User: The target is a STAS/SEC14 domain-containing protein from Gammaproteobacteria.

Target sequence: MVHIKLSSRRAIMRVRLIDRLQAGDFSDTVMPAAERLRARHGHIAFLILDVRHFNGWGAVGAFAAQIRFLRHFGRDILRVAVLGPRSWTGAIPAIAALFVSAEVRSFTPAQGIQLRDWIRRS

Starting nanobody, numbered sequentially: EVQLVESGGGLVQPGGSLRLSCAASDYPISSYANGWYRQAPGKGREFVAAIPLNILTNYADSVKGRFTISRDNSKNTVYLQMNSLRAEDTAVYYCAAEGIYSSPGEYWGQGTQVTVSS

Predicted starting complex, target first:
């Protein structure tokens, strides 16, 4: 499951991954929202992946859709933040860095101030 | 076309082990996310395991710690090692693939029966 919050004014997309990703989560929800931001601003200034409650993929297609998203927007995303436990803050930034040209940083829940400061300075 | 063929199913006693194989043709499995599903009689198809990347694996809670997914790119084959089998693991097991770098589309094998019985 995913929950999305957009700041259309600042071209920020917050994507919260909850429990297991399903095949439609990225293709039906995240992709259209990202396209609206890119159409409006020419880029996505900040992608925030909140993986604090993420338990992996519930379908083979869920991972493939996630990678297609990163490939499709990879040159248009200016910064990526990954917020979550150490179990995910190693793997997810490493995978994202293969497909996006943006700076990718990871943050634990205890580093919320550092994350907010990085978003503010963008 | 992408073709997936499962093998290795059979009858096994509770606590036993089986290894399922999914041989792929006409495409390199390294370009796909690969996984296993199962369907018990009268039930919907359920997710079992995925190997989206060679070193990244993911399991359903019901099989975690007992099942291991792997793949051998040189043999173009995906495996499911099933240990400590239980009666509730009885199902038709399907291998599946979806392109990572291409347009959406799922490919399925024909299924292989696994029966766990005394």
């Amino acid at each position: 499951m995913v929950h999305i919050k957009l700041s259309s004014r600042r071209a920020i997309m917050r994507v919260r991954l909850i429990d297991r990703l399903q095949a439609g989560d990225f293709s039906d929800t995240v992709m259209p929202a990202a396209e609206r931001l890119r159409a409006r601003h020419g880029h996505i200034a900040f992608l925030i992946l909140d993986v604090r409650h993420f338990n992996g993929w519930g379908a083979v297609g869920a991972f493939a859709a996630q990678i297609r998203f990163l490939r499709h927007f990879g040159r248009d995303i200016l910064r990526v933040a990954v917020l979550g436990p150490r179990s995910w803050t190693g793997a997810i930034p490493a995978i994202a860095a293969l497909f996006v040209s943006a700076e990718v940083r990871s943050f634990t829940p205890a580093q919320g101030i550092q994350l907010r400061d990085w978003i503010r300075r963008s | 076309e992408v073709q997936l063929v499962e093998s290795g199913g059979g009858l096994v006693q509770p606590g036993g082990s089986l290894r399922l194989s999914c041989a792929a043709s006409d495409y390199p499995i390294s370009s796909y996310a690969n996984g296993w599903y199962r369907q018990a009689p009268g039930k919907g198809r359920e997710f079992v395991a995925a190997i989206p990347l060679n070193i990244l694996t993911n399991y359903a809670d019901s099989v975690k710690g007992r099942f291991t997914i792997s793949r051998d790119n040189s043999k173009n084959t995906v495996y499911l090692q099933m240990n400590s089998l239980r009666a509730e693991d009885t199902a038709v097991y399907y291998c599946a693939a979806e392109g990572i770098y291409s347009s959406p589309g799922e490919y399925w094998g024909q299924g292989t029966q696994v029966t766990v019985s005394s």

Expert: All structures and binding outcomes here come from computation, and none has been measured.

User: The first mutant carries A33V, L56F and I100S. On the target, Ala33 grazes Val60 and Phe63, Leu56 rests against Trp57 and Ile95, and Ile100 against Phe63 and Ile67. What happens?

Expert: Predicted affinity decreases sharply, and no reliable binding arrangement emerges. Small, polar serine may be a poor replacement for isoleucine against a hydrophobic surface, though the substitutions are not tested separately.

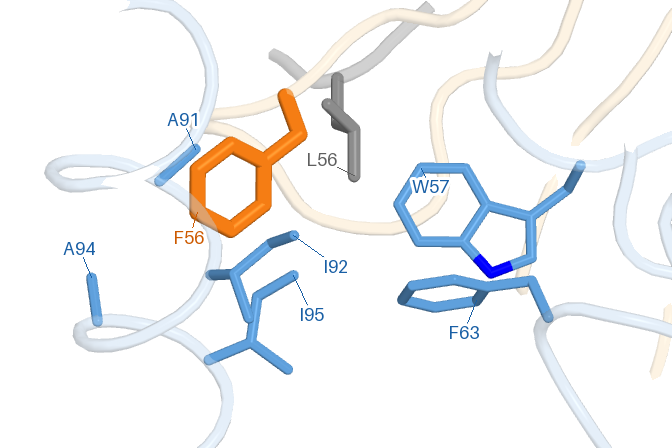
L56F among target Trp57, Phe63 and Ile95, with the old side chain gray, the new one orange and target residues blue. These views use one predicted model apiece and draw its polar contacts as dashes; the text follows the consensus of the predictions, so the two can differ.

User: What about G35P, Y59I and G99S? Gly35 skims target Val60, while the backbones of Tyr59 and Gly99 hydrogen-bond to target Arg20 and Arg68, respectively.

Expert: The predicted effect is strongly negative, leaving the complex unresolved. Proline may distort the binder strand at position 35.

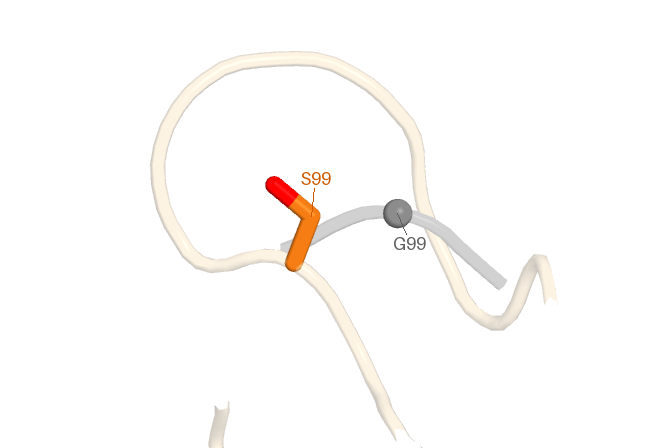
G99S, with no target residue near enough to draw.

User: Next come L56I, N58P and E98D. Leu56 meets target Trp57 and Ile95. Asn58 touches target Gly56 and Trp57, hydrogen-bonding to the latter's backbone. Glu98 contacts target Ala64 and forms a salt bridge with Arg68.

Expert: The modelled interface deteriorates. Ile56 adds target Phe63 and Ala91, Pro58 lies against Trp57 and Phe63 without the hydrogen bond, and Asp98 keeps the salt bridge. With contacts both gained and lost, the cause is unclear.

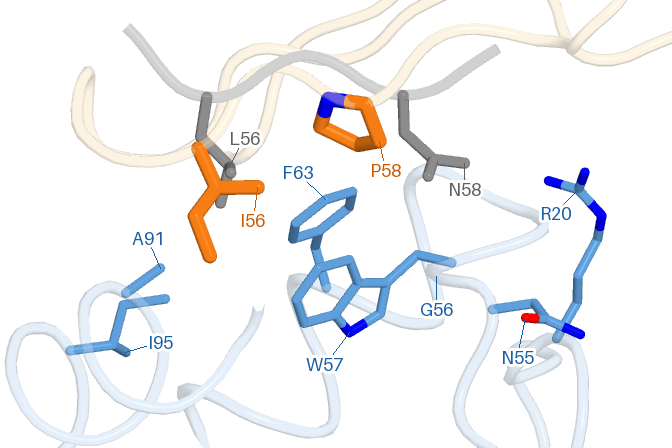
L56I and N58P near target Trp57, Phe63, Ala91 and Ile95.

User: And G35Y with S103W? Gly35 is only marginally in contact with target Val60, as is Ser103 with target Arg68.

Expert: Predicted affinity decreases steeply, with no credible placement on the target. There may be no room for one or both rings.

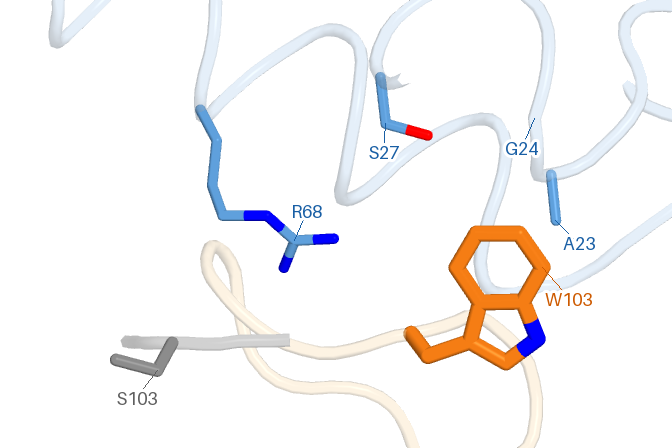
S103W overlaid on the earlier pose, near target Ser27 and Arg68.

User: Suppose those positions take G35Q and S103N, along with G99S, where the backbone bonds to target Arg68?

Expert: The predicted effect is again strongly negative, and the binder finds no dependable position. Every mutant replacing Gly35 has fared this way, suggesting a tight space there.

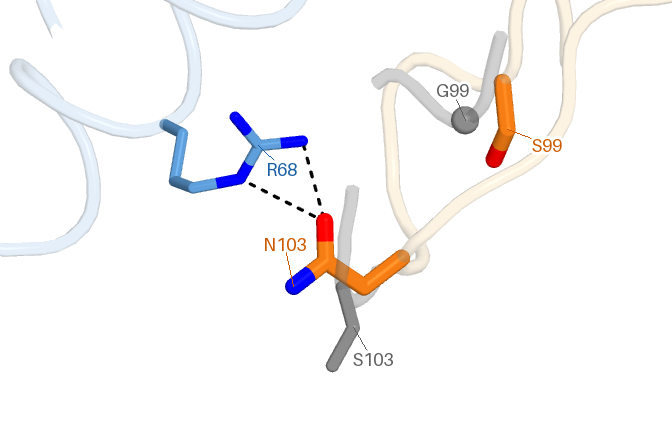
G99S and S103N beside target Arg68.

User: Now A33V and L56F return with S102T. Ala33 brushes target Val60 and Phe63, Leu56 meets Trp57 and Ile95, and Ser102 only brushes Arg68 and Arg71.

Expert: Predicted affinity increases, making this the running best. Val33 sits against target Val60, Phe63 and Ala64, and Phe56 adds Phe63. Thr102's backbone bonds to target Arg68, although Tyr101 loses a backbone bond to Arg71. The larger hydrophobic side chains probably fill the interface better. The first mutant shared them, which casts suspicion on its I100S.

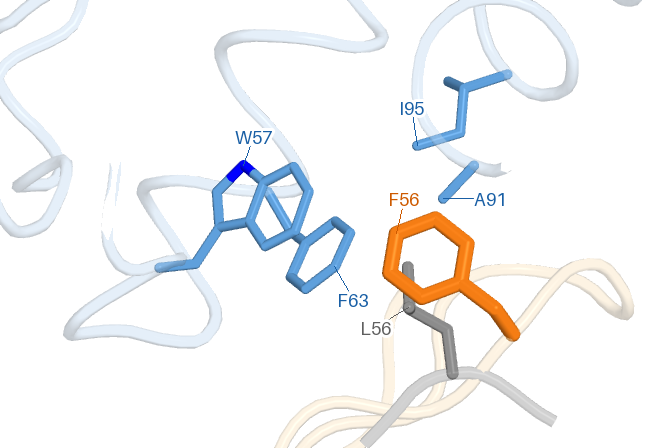
L56F among target Trp57, Phe63, Ala91 and Ile95.

User: On that new base, what do G35I, G99F and I100V do? Gly35 skims target Val60, Gly99's backbone bonds to Arg68, and Ile100 now contacts Ala64 and Ile67.

Expert: The predicted effect is heavily negative, with no trustworthy complex. Bulk replacing either glycine could crowd the interface or strain the backbone.

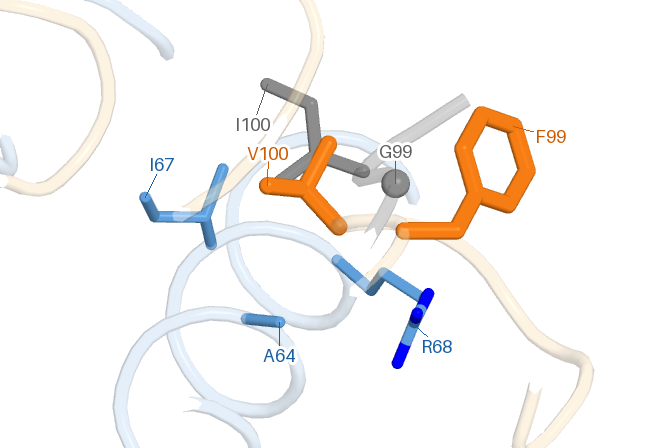
I100V and G99F overlaid on the earlier pose, with target Ala64, Ile67 and Arg68.

User: How about G35D, T102F and P104A? Gly35 lies near target Val60, Thr102's backbone bonds to target Arg68, and Pro104 leans on that arginine.

Expert: Predicted affinity decreases greatly, and no convincing arrangement appears. Burying a charge at 35 could be costly, as could losing a proline that stiffens CDR3.

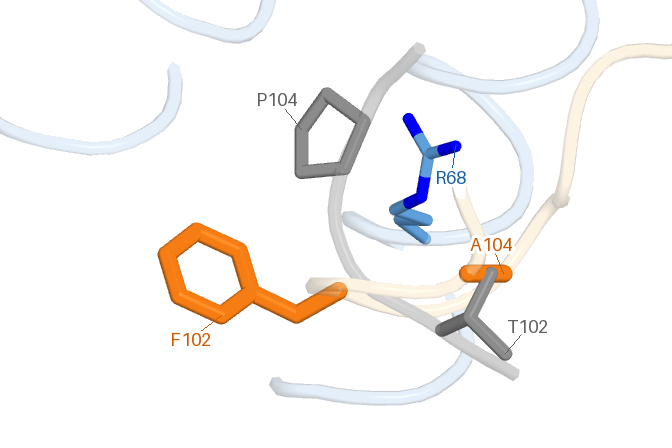
T102F and P104A overlaid on the earlier pose, beside target Arg68.

User: Another mutant pairs A96Y with P104E. Ala96 grazes target Val60, and Pro104 rests on target Arg68.

Expert: The modelled interface deteriorates badly. Tyr96 reaches target Val60, but Glu104 makes no lasting contact, and Thr102 loses its bond to Arg68. Either substitution may have shifted CDR3, and an added negative charge does not guarantee a salt bridge.

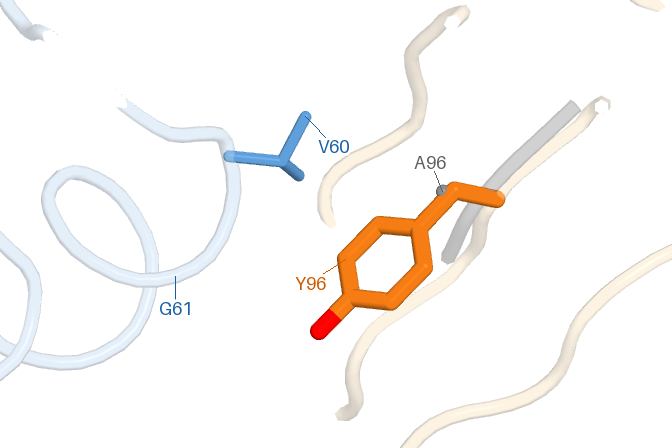
A96Y beside target Val60 and Gly61.

User: What of N34W, G99N and I100Q? Asn34 hardly meets target Val60, Gly99's backbone bonds to Arg68, and Ile100 contacts Ala64 and Ile67.

Expert: The predicted effect is negative. Trp34 stays peripheral and Asn99 keeps the backbone bond, while Gln100 retains target Ile67 but loses Ala64. A polar amide probably suits that patch less than isoleucine does.

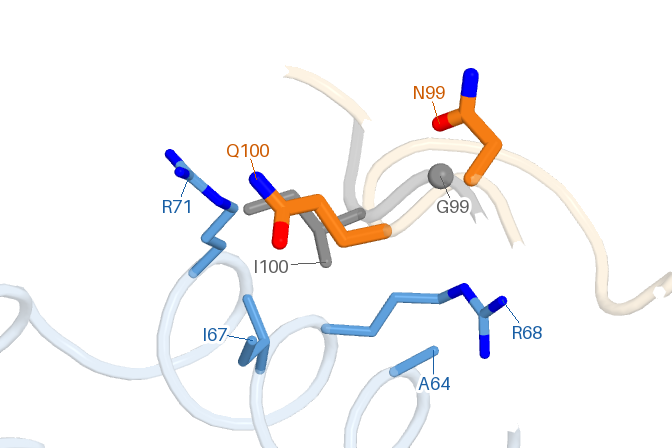
I100Q and G99N near target Ala64, Ile67, Arg68 and Arg71.

User: And F56M plus T102D? Phe56 nestles against target Trp57, Phe63 and Ile95, and Thr102's backbone bonds to Arg68.

Expert: Predicted affinity decreases. Met56 reaches further, to target Trp88 and Ala91, but Asp102 has no stable contact. The lost bond, or trading a rigid ring for a flexible chain, may outweigh that reach.

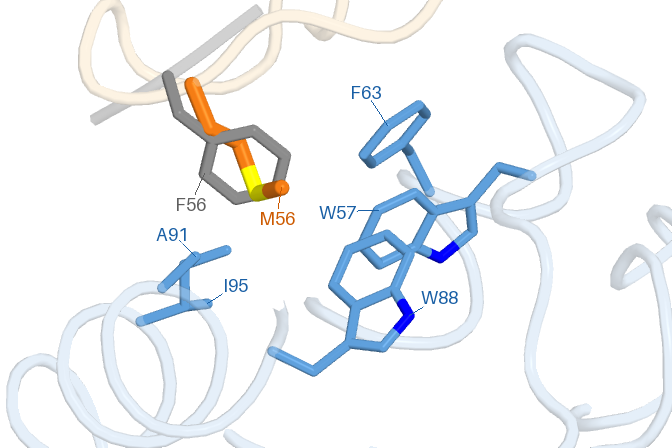
F56M among target Trp57, Phe63, Trp88, Ala91 and Ile95.

User: Next are P52A and G99S. Pro52 touches target Phe63, and Gly99's backbone bonds to target Arg68.

Expert: The modelled interface improves, and this mutant becomes the running best. Both contacts persist. Nearby, Phe56 trades target Trp57 for Ala94, and Glu98 gains target Gly61, while Tyr59's backbone bonds to Arg20. The loops may settle more comfortably, though neither substitution can claim sole credit. G99S alone seems an unlikely explanation for the earlier losses.

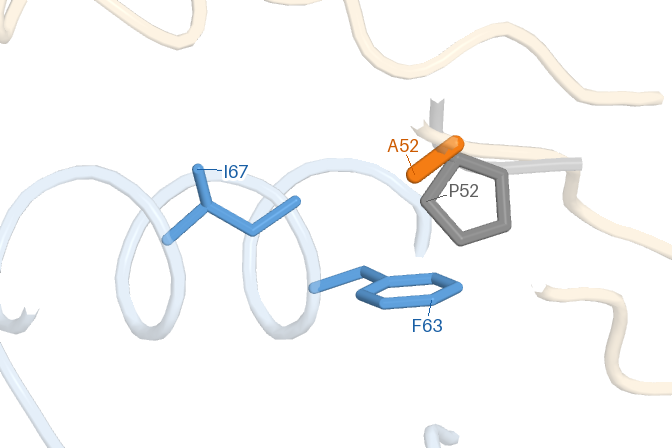
P52A beside target Phe63 and Ile67.

User: Building on that, what about N54K, N58P and I100S? Asn54 has no regular partner, Asn58 touches target Gly56 and bonds to Trp57's backbone, and Ile100 contacts target Ile67.

Expert: Predicted affinity decreases sharply. Lys54 stays unengaged, Pro58 swaps the hydrogen bond for contact with target Trp57 and Phe63, and Ser100 loses Ile67, merely brushing Ala64 and Arg68. Losing hydrophobic bulk at 100 is again a plausible cause.

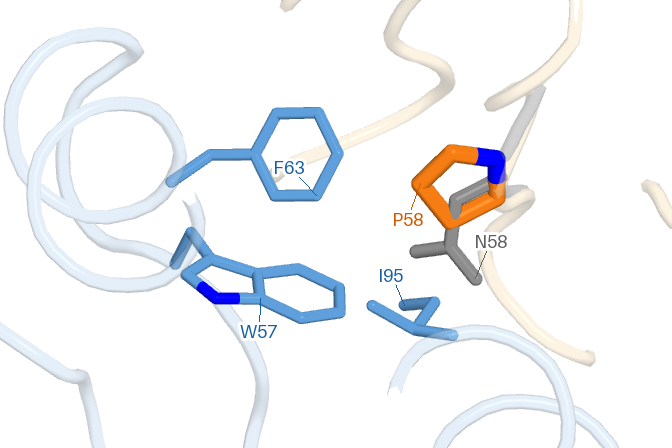
N58P near target Trp57, Phe63 and Ile95, with the old binder overlaid on the new pose.

User: How do E98M and Y101K fare? Glu98 touches target Gly61 and Ala64 and pairs with Arg68, while Tyr101 lies against target Arg71.

Expert: Their predicted effect is negative. Met98 contacts target Val60 and Gly61 but cannot form the salt bridge, Lys101 scarcely reaches either arginine, and Thr102's bond disappears. Removing a negative charge and adding a positive one likely suits this basic patch poorly.

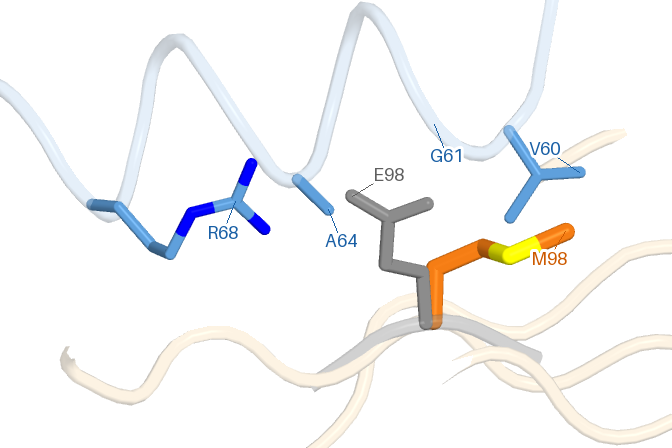
E98M near target Val60, Gly61, Ala64 and Arg68.

User: And S99G with Y101W? Ser99's backbone bonds to target Arg68, and Tyr101 rests on target Arg71.

Expert: The modelled interface deteriorates, although both contacts survive. Leu53 loses target Ile67, and Glu98 loses target Gly61. Glycine may loosen the loop, or tryptophan may fit less neatly.

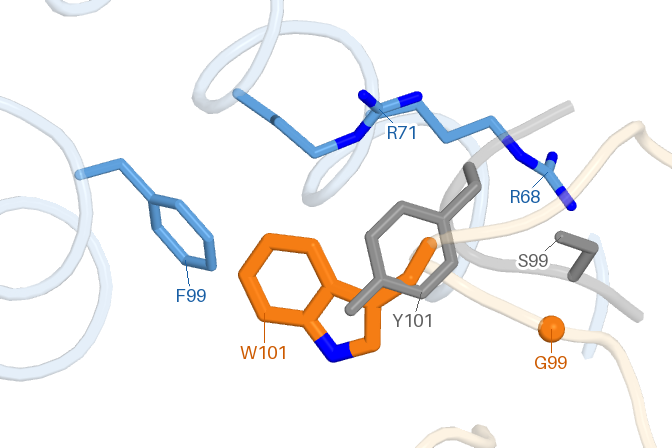
S99G and Y101W with target Arg68, Arg71 and Phe99.

User: Consider N58V, Y59F and E98N. Asn58 bonds to target Trp57's backbone, Tyr59's backbone bonds to Arg20, and Glu98 pairs with Arg68.

Expert: Predicted affinity decreases. Val58 touches target Trp57 and Phe63 without a hydrogen bond, Phe59 disengages, and Asn98 offers Arg68 a hydrogen bond instead of a salt bridge. Weaker charge pairing may contribute.

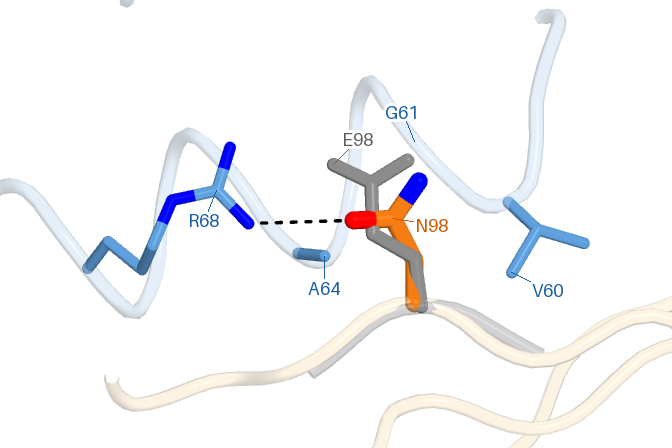
E98N near target Val60, Gly61, Ala64 and Arg68.

User: What about Y101Q, T102S and E106R? Tyr101 lies on target Arg71, Thr102's backbone bonds to Arg68, and Glu106 bonds to the backbone of target Gly61.

Expert: The predicted effect is strongly negative. Gln101 hydrogen-bonds to target Arg71, but Ser102 and Arg106 lose their predecessors' bonds and make only glancing contact. Those losses and the charge reversal probably outweigh the gain.

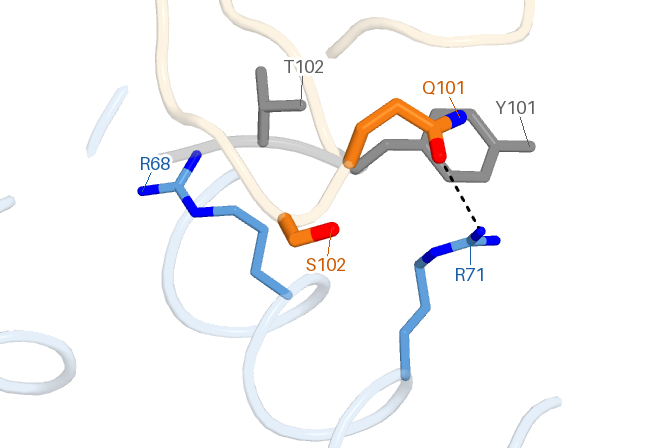
Y101Q and T102S beside target Arg68 and Arg71.

User: And P28S, N54K and N58P? Neither Pro28 nor Asn54 has a steady partner, while Asn58 touches target Gly56 and bonds to Trp57's backbone.

Expert: Predicted affinity increases, giving a new running best. Ser28 and Lys54 stay unengaged, and Pro58 lies against target Trp57 and Phe63. In the binder's framework, Tyr37 gains target Ala59, and Phe47 gains Trp57 and Val60. Closer hydrophobic packing may repay the lost hydrogen bonds at 58 and 59. The earlier mutant with N54K and N58P had I100S instead of P28S, further implicating serine at 100.

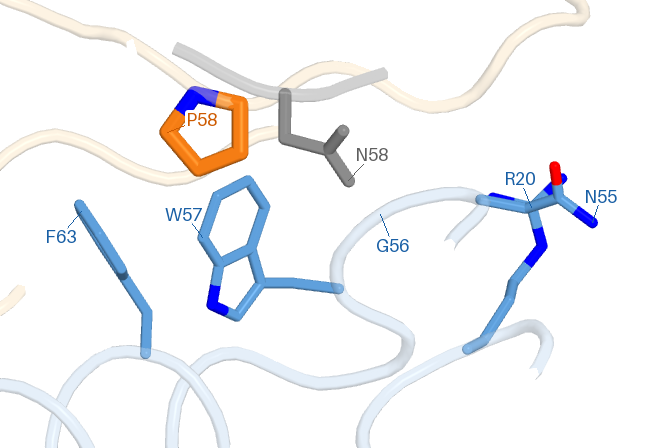
N58P near target Arg20, Gly56, Trp57 and Phe63.

User: Which design is best overall, and what does this target want?

Expert: That last mutant, carrying P28S, A33V, P52A, N54K, L56F, N58P, G99S and S102T. Its modelled interface is confidently placed and far better than the starting one.

Final sequence: EVQLVESGGGLVQPGGSLRLSCAASDYSISSYVNGWYRQAPGKGREFVAAIALKIFTPYADSVKGRFTISRDNSKNTVYLQMNSLRAEDTAVYYCAAESIYTSPGEYWGQGTQVTVSS

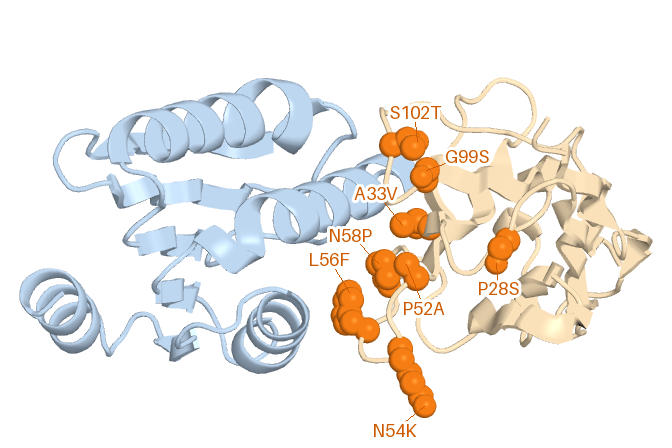
The final complex, with the target pale blue, the binder pale orange and side chains changed from the start as orange spheres.

The predictions favor broad hydrophobic coverage. Binder Val33, Tyr37, Phe47 and Pro58 cover the target's stretch from Trp57 to Ala64, while binder Leu53, Ile55 and Phe56 meet the helical surface around Ile95. Position 100 appears to need a substantial hydrophobic side chain against target Ile67.

At the target's arginines, the predictions favor glutamate at binder 98 and backbone bonds from Ser99 and Thr102 for Arg68, tyrosine at 101 for Arg71, and Asp61 for Arg20. Binder Glu106 adds a bond to target Gly61's backbone.

They disfavor replacing binder Gly35 or Pro104, polar residues at 100, and positive charges at 101 or 106. Because substitutions always come in groups, each preference remains an inference.